# Nanobody variants against a Halobellus output domain

A glutamate on a target helix sat at the centre of this site, within reach of both CDR1 and CDR2 of a 115-residue nanobody. The target was the halobacterial output domain-containing protein from Halobellus.

Target sequence: MPISDDEWESGREWTDTERAVAEFLDAVAPRAYAVAELHQLFVDGGTVTVPESDESGLDVVRDEDAEQEFDSDTSRVDVAPMDVTERELRAAANGLRDAEYLDSKAIRTADGFVTHYRRCDCGMF

Starting binder: QLQLVESGGGLVQAGGSMRLSCAASRNFGINYMGWHRQAPGKQRELVAKISSFVIIRADSVKGRFTISRDNTKNTVYLQMNSLKVEDTAVYYCAASLGPRGDTYWGQGTQVTVSS

The predicted pose of the binder on its target:
């Protein structure tokens, strides 16, 4: 049963923290991050270098005389500093996971198992 | 229904500057706006894109290109400084609608950098 316009207008939009987490994890996919790592990055601001991923599957050119163009294989993701706590970031990451925007796994580290989050593969092409 | 109108481009000497503009017909749902480029014989590559909280730039343009956005005009700008011959390409505006929305492309504008 479709919702009314009034029900739609009362719906919750993503918070700034949720948007920032979603945008960052989308930009660095398929890398996964723990909340503490996100917190350090977002509070201080910073730059993360990622390899350019070509998941199109389209082989445009099979050229053996390729120009040297290593810079086209990496990019930088810049994040401006943000006033946010680990608690806020964890709540945002869990909310995005519950909405199936993110995947998560507990990963064994020196400090025990720590949950890491990454963009859900369901939106990846 | 989303339309992207690119402007700017053309011929410029190496070491010169150029500014590209891309206006979107609407703003609802747009998550990222930015630029990709495609040189002859190469795959299309990201140049830079900007969202509310994140800027993404190719390493090849770090320190030379600046992306900015005017939300009141639904317009993104790419300021290109210290242009090199290898920046010669067709530059395409791109916009993504919503968190998981499709990407929309402009028609492309030629940028030619002569030595």
């Amino acid at each position: 049963m479709p919702i009314s316009d009034d029900e739609w207008e009362s719906g919750r939009e993503w918070t700034d923290t949720e948007r920032a987490v979603a945008e960052f994890l989308d930009a660095v996919a398929p890398r996964a991050y723990a909340v503490a790592e996100l917190h350090q990055l977002f509070v201080d601001g910073g730059t993360v270098t990622v390899p350019e991923s070509d998941e199109s599957g389209l082989d445009v050119v099979r050229d053996e005389d390729a120009e040297q163009e290593f810079d086209s294989d990496t990019s930088r993701v810049d994040v401006a500093p943000m006033d946010v706590t680990e608690r806020e970031l964890r709540a945002a990451a869990n909310g995005l996971r519950d909405a199936e925007y993110l995947d998560s796994k507990a990963i064994r580290t020196a400090d025990g198992f720590v949950t890491h989050y990454r963009r859900c593969d369901c939106g990846m092409f | 229904q989303l339309q992207l109108v690119e402007s700017g481009g053309g011929l410029v000497q190496a070491g010169g500057s150029m500014r590209l503009s891309c206006a979107a017909s609407r703003n609802f749902g747009i998550n990222y706006m930015g630029w990709h480029r495609q040189a002859p014989g190469k795959q299309r590559e990201l140049v830079a894109k900007i969202s509310s909280f994140v800027i993404i730039r190719a390493d090849s343009v770090k320190g030379r290109f600046t992306i900015s956005r005017d939300n009141t005009k639904n317009t993104v700008y790419l300021q290109m400084n210290s242009l090199k011959v290898e920046d010669t390409a067709v530059y395409y505006c791109a916009a993504s609608l919503g968190p998981r929305g499709d990407t929309y492309w402009g028609q492309g504008t030629q940028v030619t950098v002569s030595s």

All structures and binding effects here came from computation, not measurement. Residues are numbered sequentially along each chain, not by an antibody scheme.

That glutamate, target E23, initially touched binder Y32, S51, F53 and V54. Binder I55, R57 and D59 paired backbone to backbone with D78, R76 and T74 of a target strand. Each mutant of the binder was compared with its parent, the best design at that point.

## I56->R and R100->S

With I56->R and R100->S, predicted recognition of the target was poorer than in the parent. Binder I56 had rested against target A27 and V77, and binder R100 had hydrogen-bonded to the backbone of target E100. The mutant could not be placed reliably. Arginine plausibly suited the nonpolar patch badly, but neither change was tested alone.

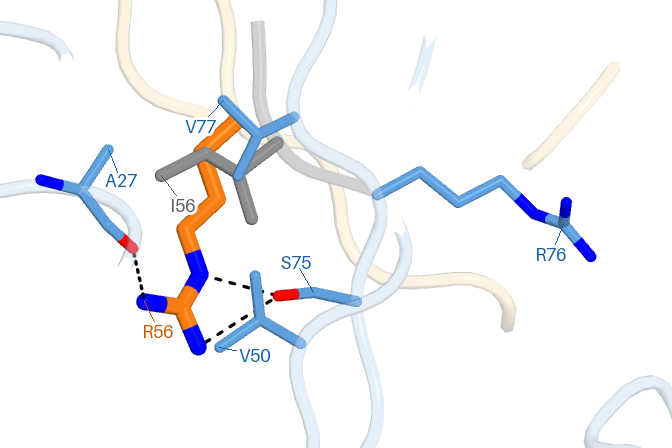
Binder I56->R near target A27, R76 and V77, with the old side chain gray, the new one orange and target residues blue. Throughout, dashed lines are the polar contacts of just the one model drawn; the text follows the consensus of the predictions, so the two can differ.

## F53->Y and R100->S

Incorporating F53->Y and R100->S left predicted affinity about the same, and the parent stayed. In a shifted pose, binder Y53 kept the ring's packing against target D16, R19 and A20 and added a hydrogen bond to D16. Binder S100 made no lasting contact. The changes may have been neutral or have offset each other.

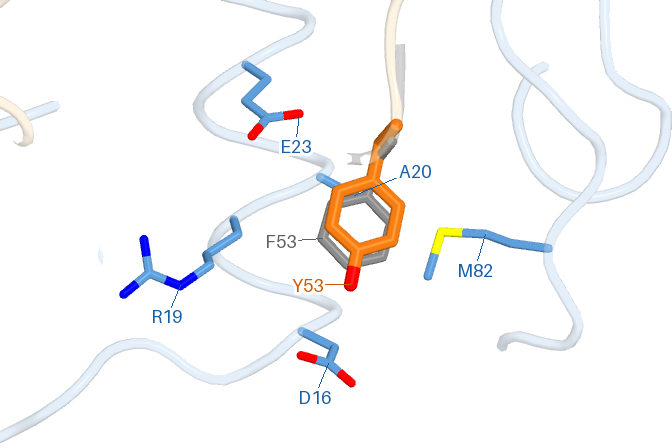
Binder F53->Y beside target D16, R19, A20 and E23.

## F53->N and I56->L

The modelled affinity of the mutant carrying F53->N and I56->L decreased. No dependable pose emerged. Binder F53 had covered the target helix from D16 to E23, and binder I56 had met target A27 and V77. Losing the ring or altering the branching could each have loosened that packing.

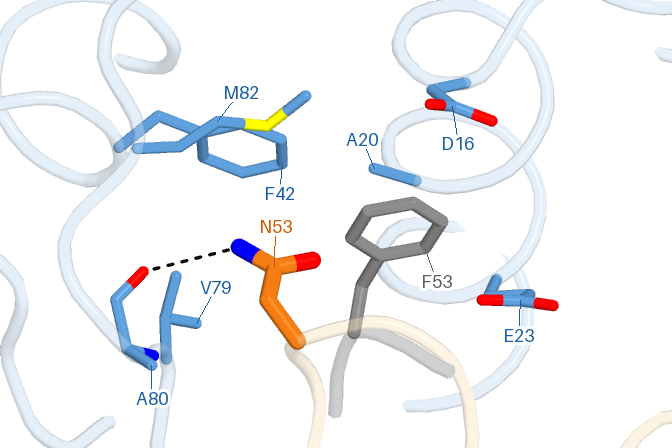
Binder F53->N with target D16, A20 and E23.

## I55->L

Versus the parent, the I55->L mutant was predicted to be about as good a binder, and it was not kept. Leucine preserved the backbone bond to target D78 and added packing there, while binder N31 reached target E23. Position 55 seemed to work mainly through its backbone.

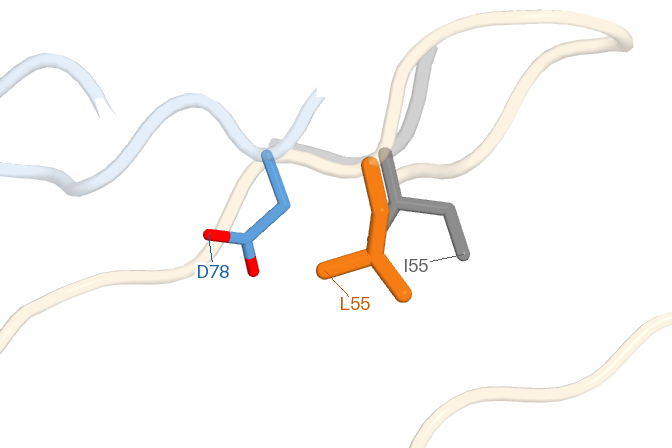
Binder I55->L next to target D78.

## P99->F

With P99->F in CDR3, the binder was expected to bind better, and this mutant became the parent. Proline had touched target W14 and Y101, whereas phenylalanine lay against target A22, D26, Y101 and R119. The larger ring probably filled more of the space beside the helix.

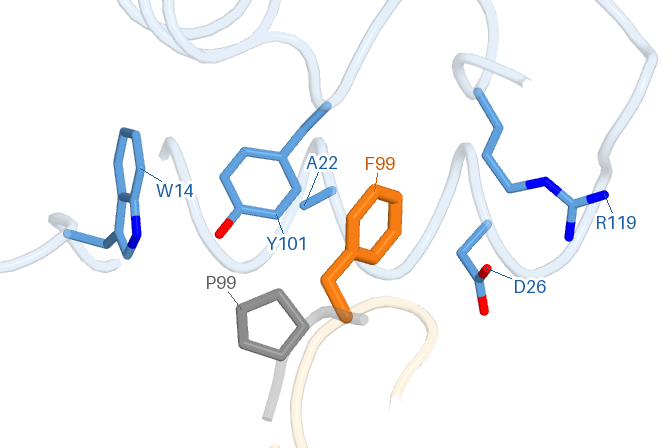
Binder P99->F among target W14, A22, D26, Y101 and R119.

## S52->D and R57->N

In the mutant with S52->D and R57->N, computed recognition improved over the parent, and both changes were carried forward. Binder S52 had only grazed target E23. Aspartate formed a salt bridge with target R19, despite lying near the like charge of E23. Binder N57 kept the backbone bond to target R76 but gave up arginine's salt bridge to target D78. The new charge pair may have outweighed the lost one, though the changes were not separated.

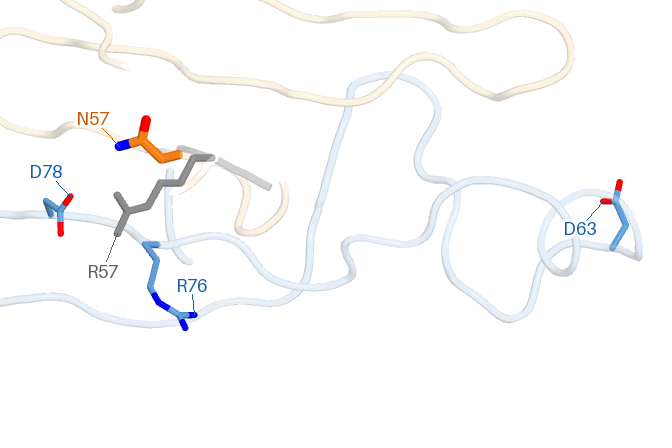
Binder R57->N near target R76 and D78.

## F53->M and T103->Y

Introducing F53->M and T103->Y was predicted to reduce affinity sharply, and left the pose uncertain. Binder F53 had packed against target D16, R19 and A20, while binder T103 had no stable contact. That made the missing ring the likelier cause, without clearing the tyrosine.

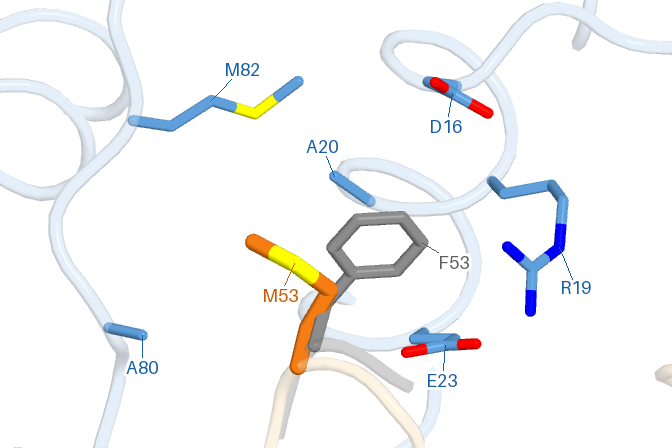
Binder F53->M with target D16, R19, A20 and E23.

## Y32->K and G98->Y

After Y32->K and G98->Y, computed affinity increased, and the pair entered the parent. Binder K32 retained the hydrogen bond to the backbone of target E23, added a salt bridge to target D26 and touched A27. Where glycine had made no steady contact, binder Y98 packed against target R19 and E23 and hydrogen-bonded to the latter. The pose shifted, giving binder D52 and F53 further contact with target E23. Either change could have driven the gain.

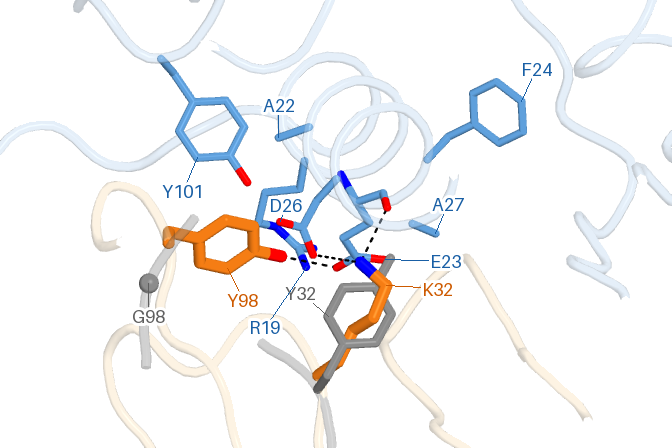
Binder Y32->K and G98->Y around target R19, E23, D26 and A27.

## N31->Y and V54->L

Against the parent, the mutant with N31->Y and V54->L was modelled as the weaker binder. Binder residue 31 traded its hydrogen bond to target D26 for one to target D6. Binder L54 extended its packing from target E23 and F24 to V77 and V79. However, the pose moved, and binder K32 and D52 lost their salt bridges to target D26 and R19. New contacts near the target's N-terminus apparently did not repay those lost at the helix.

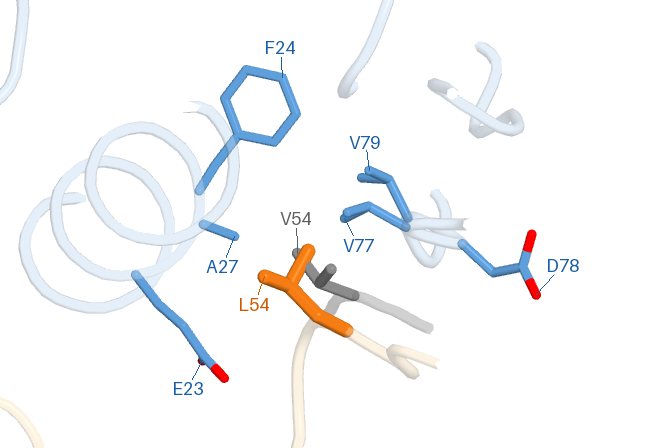
Binder V54->L beside target E23, F24, V77 and V79.

## F53->L and S96->T

Once F53->L and S96->T were made, the binder was expected to bind far worse. No trustworthy pose was obtained. Binder S96 had held no steady contact, so suspicion again fell on position 53, where a branched side chain may not have replaced a flat ring on the target helix. An indirect effect of threonine remained possible.

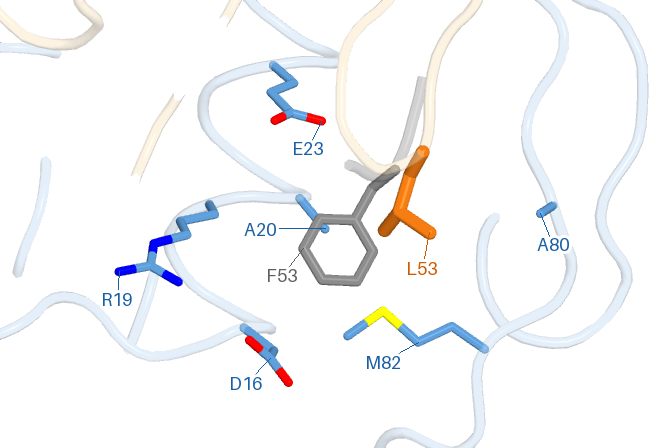
Binder F53->L near target D16, R19, A20 and E23.

## K32->F

In the K32->F mutant, predicted recognition was better than in the parent, and the change was kept. Lysine's hydrogen bond to target E23, salt bridge to D26 and contact with A27 gave way to ring packing against E23. Binder Y98 gained contact with target W14 and a backbone hydrogen bond to target R119, while binder F53 stopped packing against E23. A better fit across neighbouring loops seemed worth more than the salt bridge.

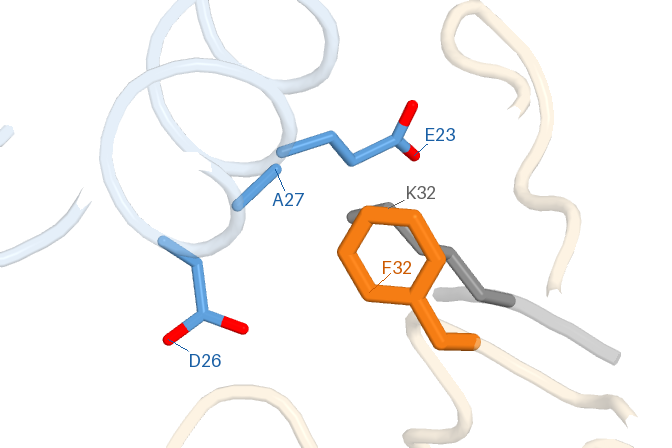
Binder K32->F with target E23, D26 and A27.

## S51->N

Incorporating S51->N greatly reduced computed affinity. Serine had both touched and hydrogen-bonded to target E23, and the mutant could not be positioned with confidence. Asparagine can also donate hydrogen bonds, so its extra size or different geometry was the probable obstacle.

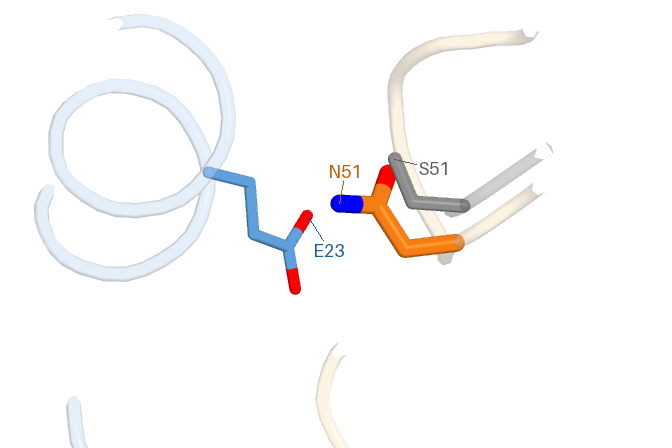
Binder S51->N next to target E23.

## F32->K and I56->E

With F32->K and I56->E, predicted affinity fell steeply. Binder K32 regained its salt bridge to target D26, but binder N31 lost its bond there, and binder Y98 lost packing against target A22 and E23. Binder E56 touched target A27 but no longer V77. Lysine had already ranked below phenylalanine, and a charge on the nonpolar patch probably added to the cost.

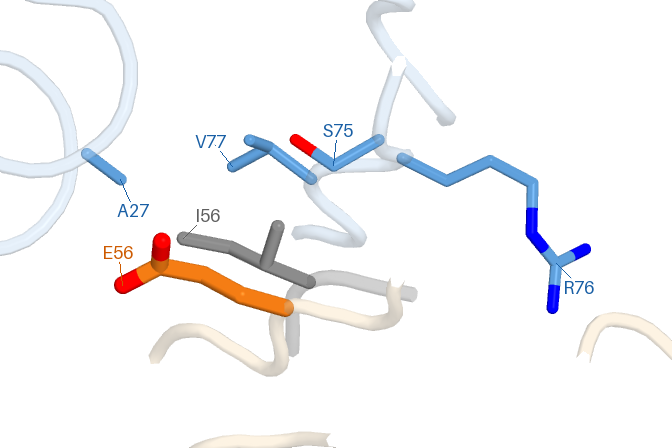
Binder I56->E near target A27 and V77.

## N57->Y and Y98->S

Versus the parent, the mutant with N57->Y and Y98->S was predicted to be much the weaker binder. Binder Y98 had engaged target W14, A22, E23, Y101 and R119, and serine held none of them in the shifted pose. Binder Y57 kept the backbone bond to target R76. The lost ring was the visible damage, but either change could have contributed.

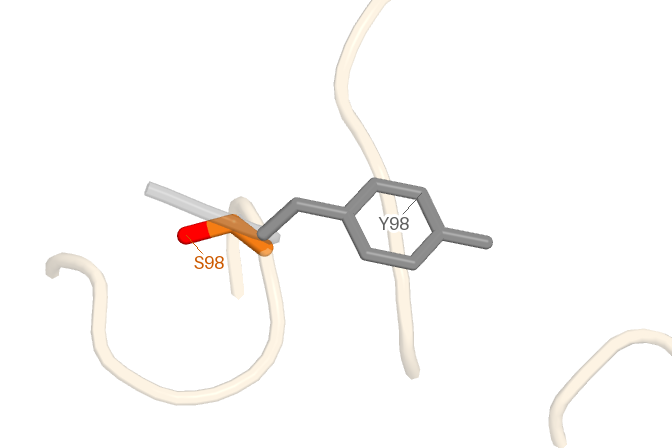
Binder Y98->S, with the old binder laid onto the new pose and no target residue close enough to draw.

## N31->S

With N31->S, the binder was expected to bind about equally well, so the parent was retained. Asparagine's hydrogen bond to target D26 disappeared, and serine only brushed target E23. That bond appeared to be dispensable.

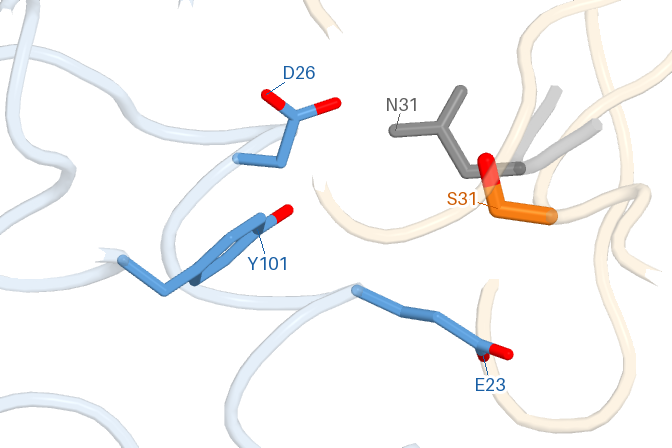
Binder N31->S with target E23, D26 and Y101.

## N57->Y

In the N57->Y mutant, modelled recognition was far poorer than in the parent. The backbone bond to target R76 persisted, and binder K62 gained a salt bridge to target D78, so the contacts did not explain the loss. The result also meant that the earlier double mutant's decline could not be assigned to Y98->S.

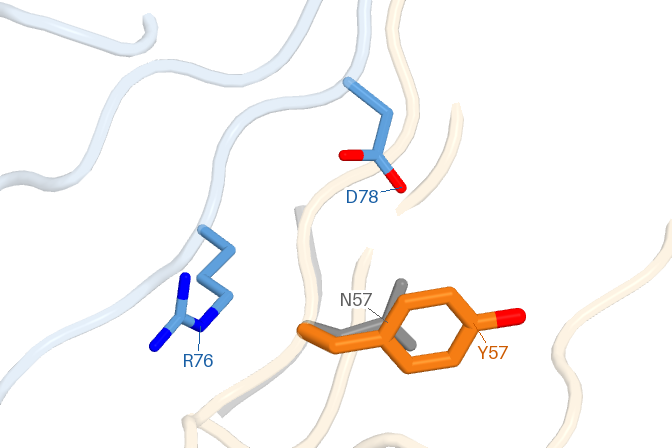
Binder N57->Y beside target R76 and D78.

## S52->D, R57->N, Y32->F, G98->Y and P99->F together

The best design was the K32->F mutant, which differed from the start by these five changes. It was predicted to bind far better than the start, with a confidently modelled interface.

Final sequence: QLQLVESGGGLVQAGGSMRLSCAASRNFGINFMGWHRQAPGKQRELVAKISDFVIINADSVKGRFTISRDNTKNTVYLQMNSLKVEDTAVYYCAASLYFRGDTYWGQGTQVTVSS

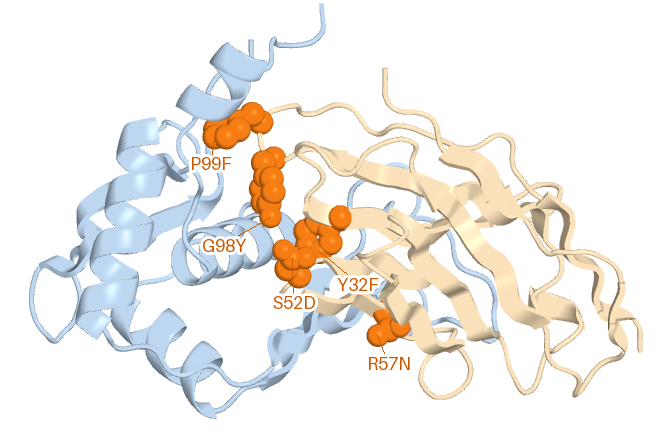
The whole final complex, with the target pale blue, the binder pale orange and side chains that differ from the start as orange spheres.

The predictions favored surrounding target E23 with a small hydrogen-bonding serine at binder position 51 and aromatic rings at 32 and 98. Binder Y98 and F99 also covered target W14 and Y101, and binder D52 paired with target R19, although D52 and Y98 each arrived alongside another change. Binder position 53 appeared to need an aromatic ring against target D16, R19 and A20. Along the target strand, the favored design kept backbone pairing through binder 55, 57 and 59, with asparagine at 57 and a nonpolar isoleucine at 56 against target A27 and V77.

The predictions argued directly against asparagine at binder 51 and tyrosine at 57. From paired changes only, they also disfavored nonaromatic residues at 53, charges at 56 and enlarging 31 and 54 together. Conservative changes at 31 and 55 were tolerated, and an added salt bridge was by itself a poor guide to predicted affinity.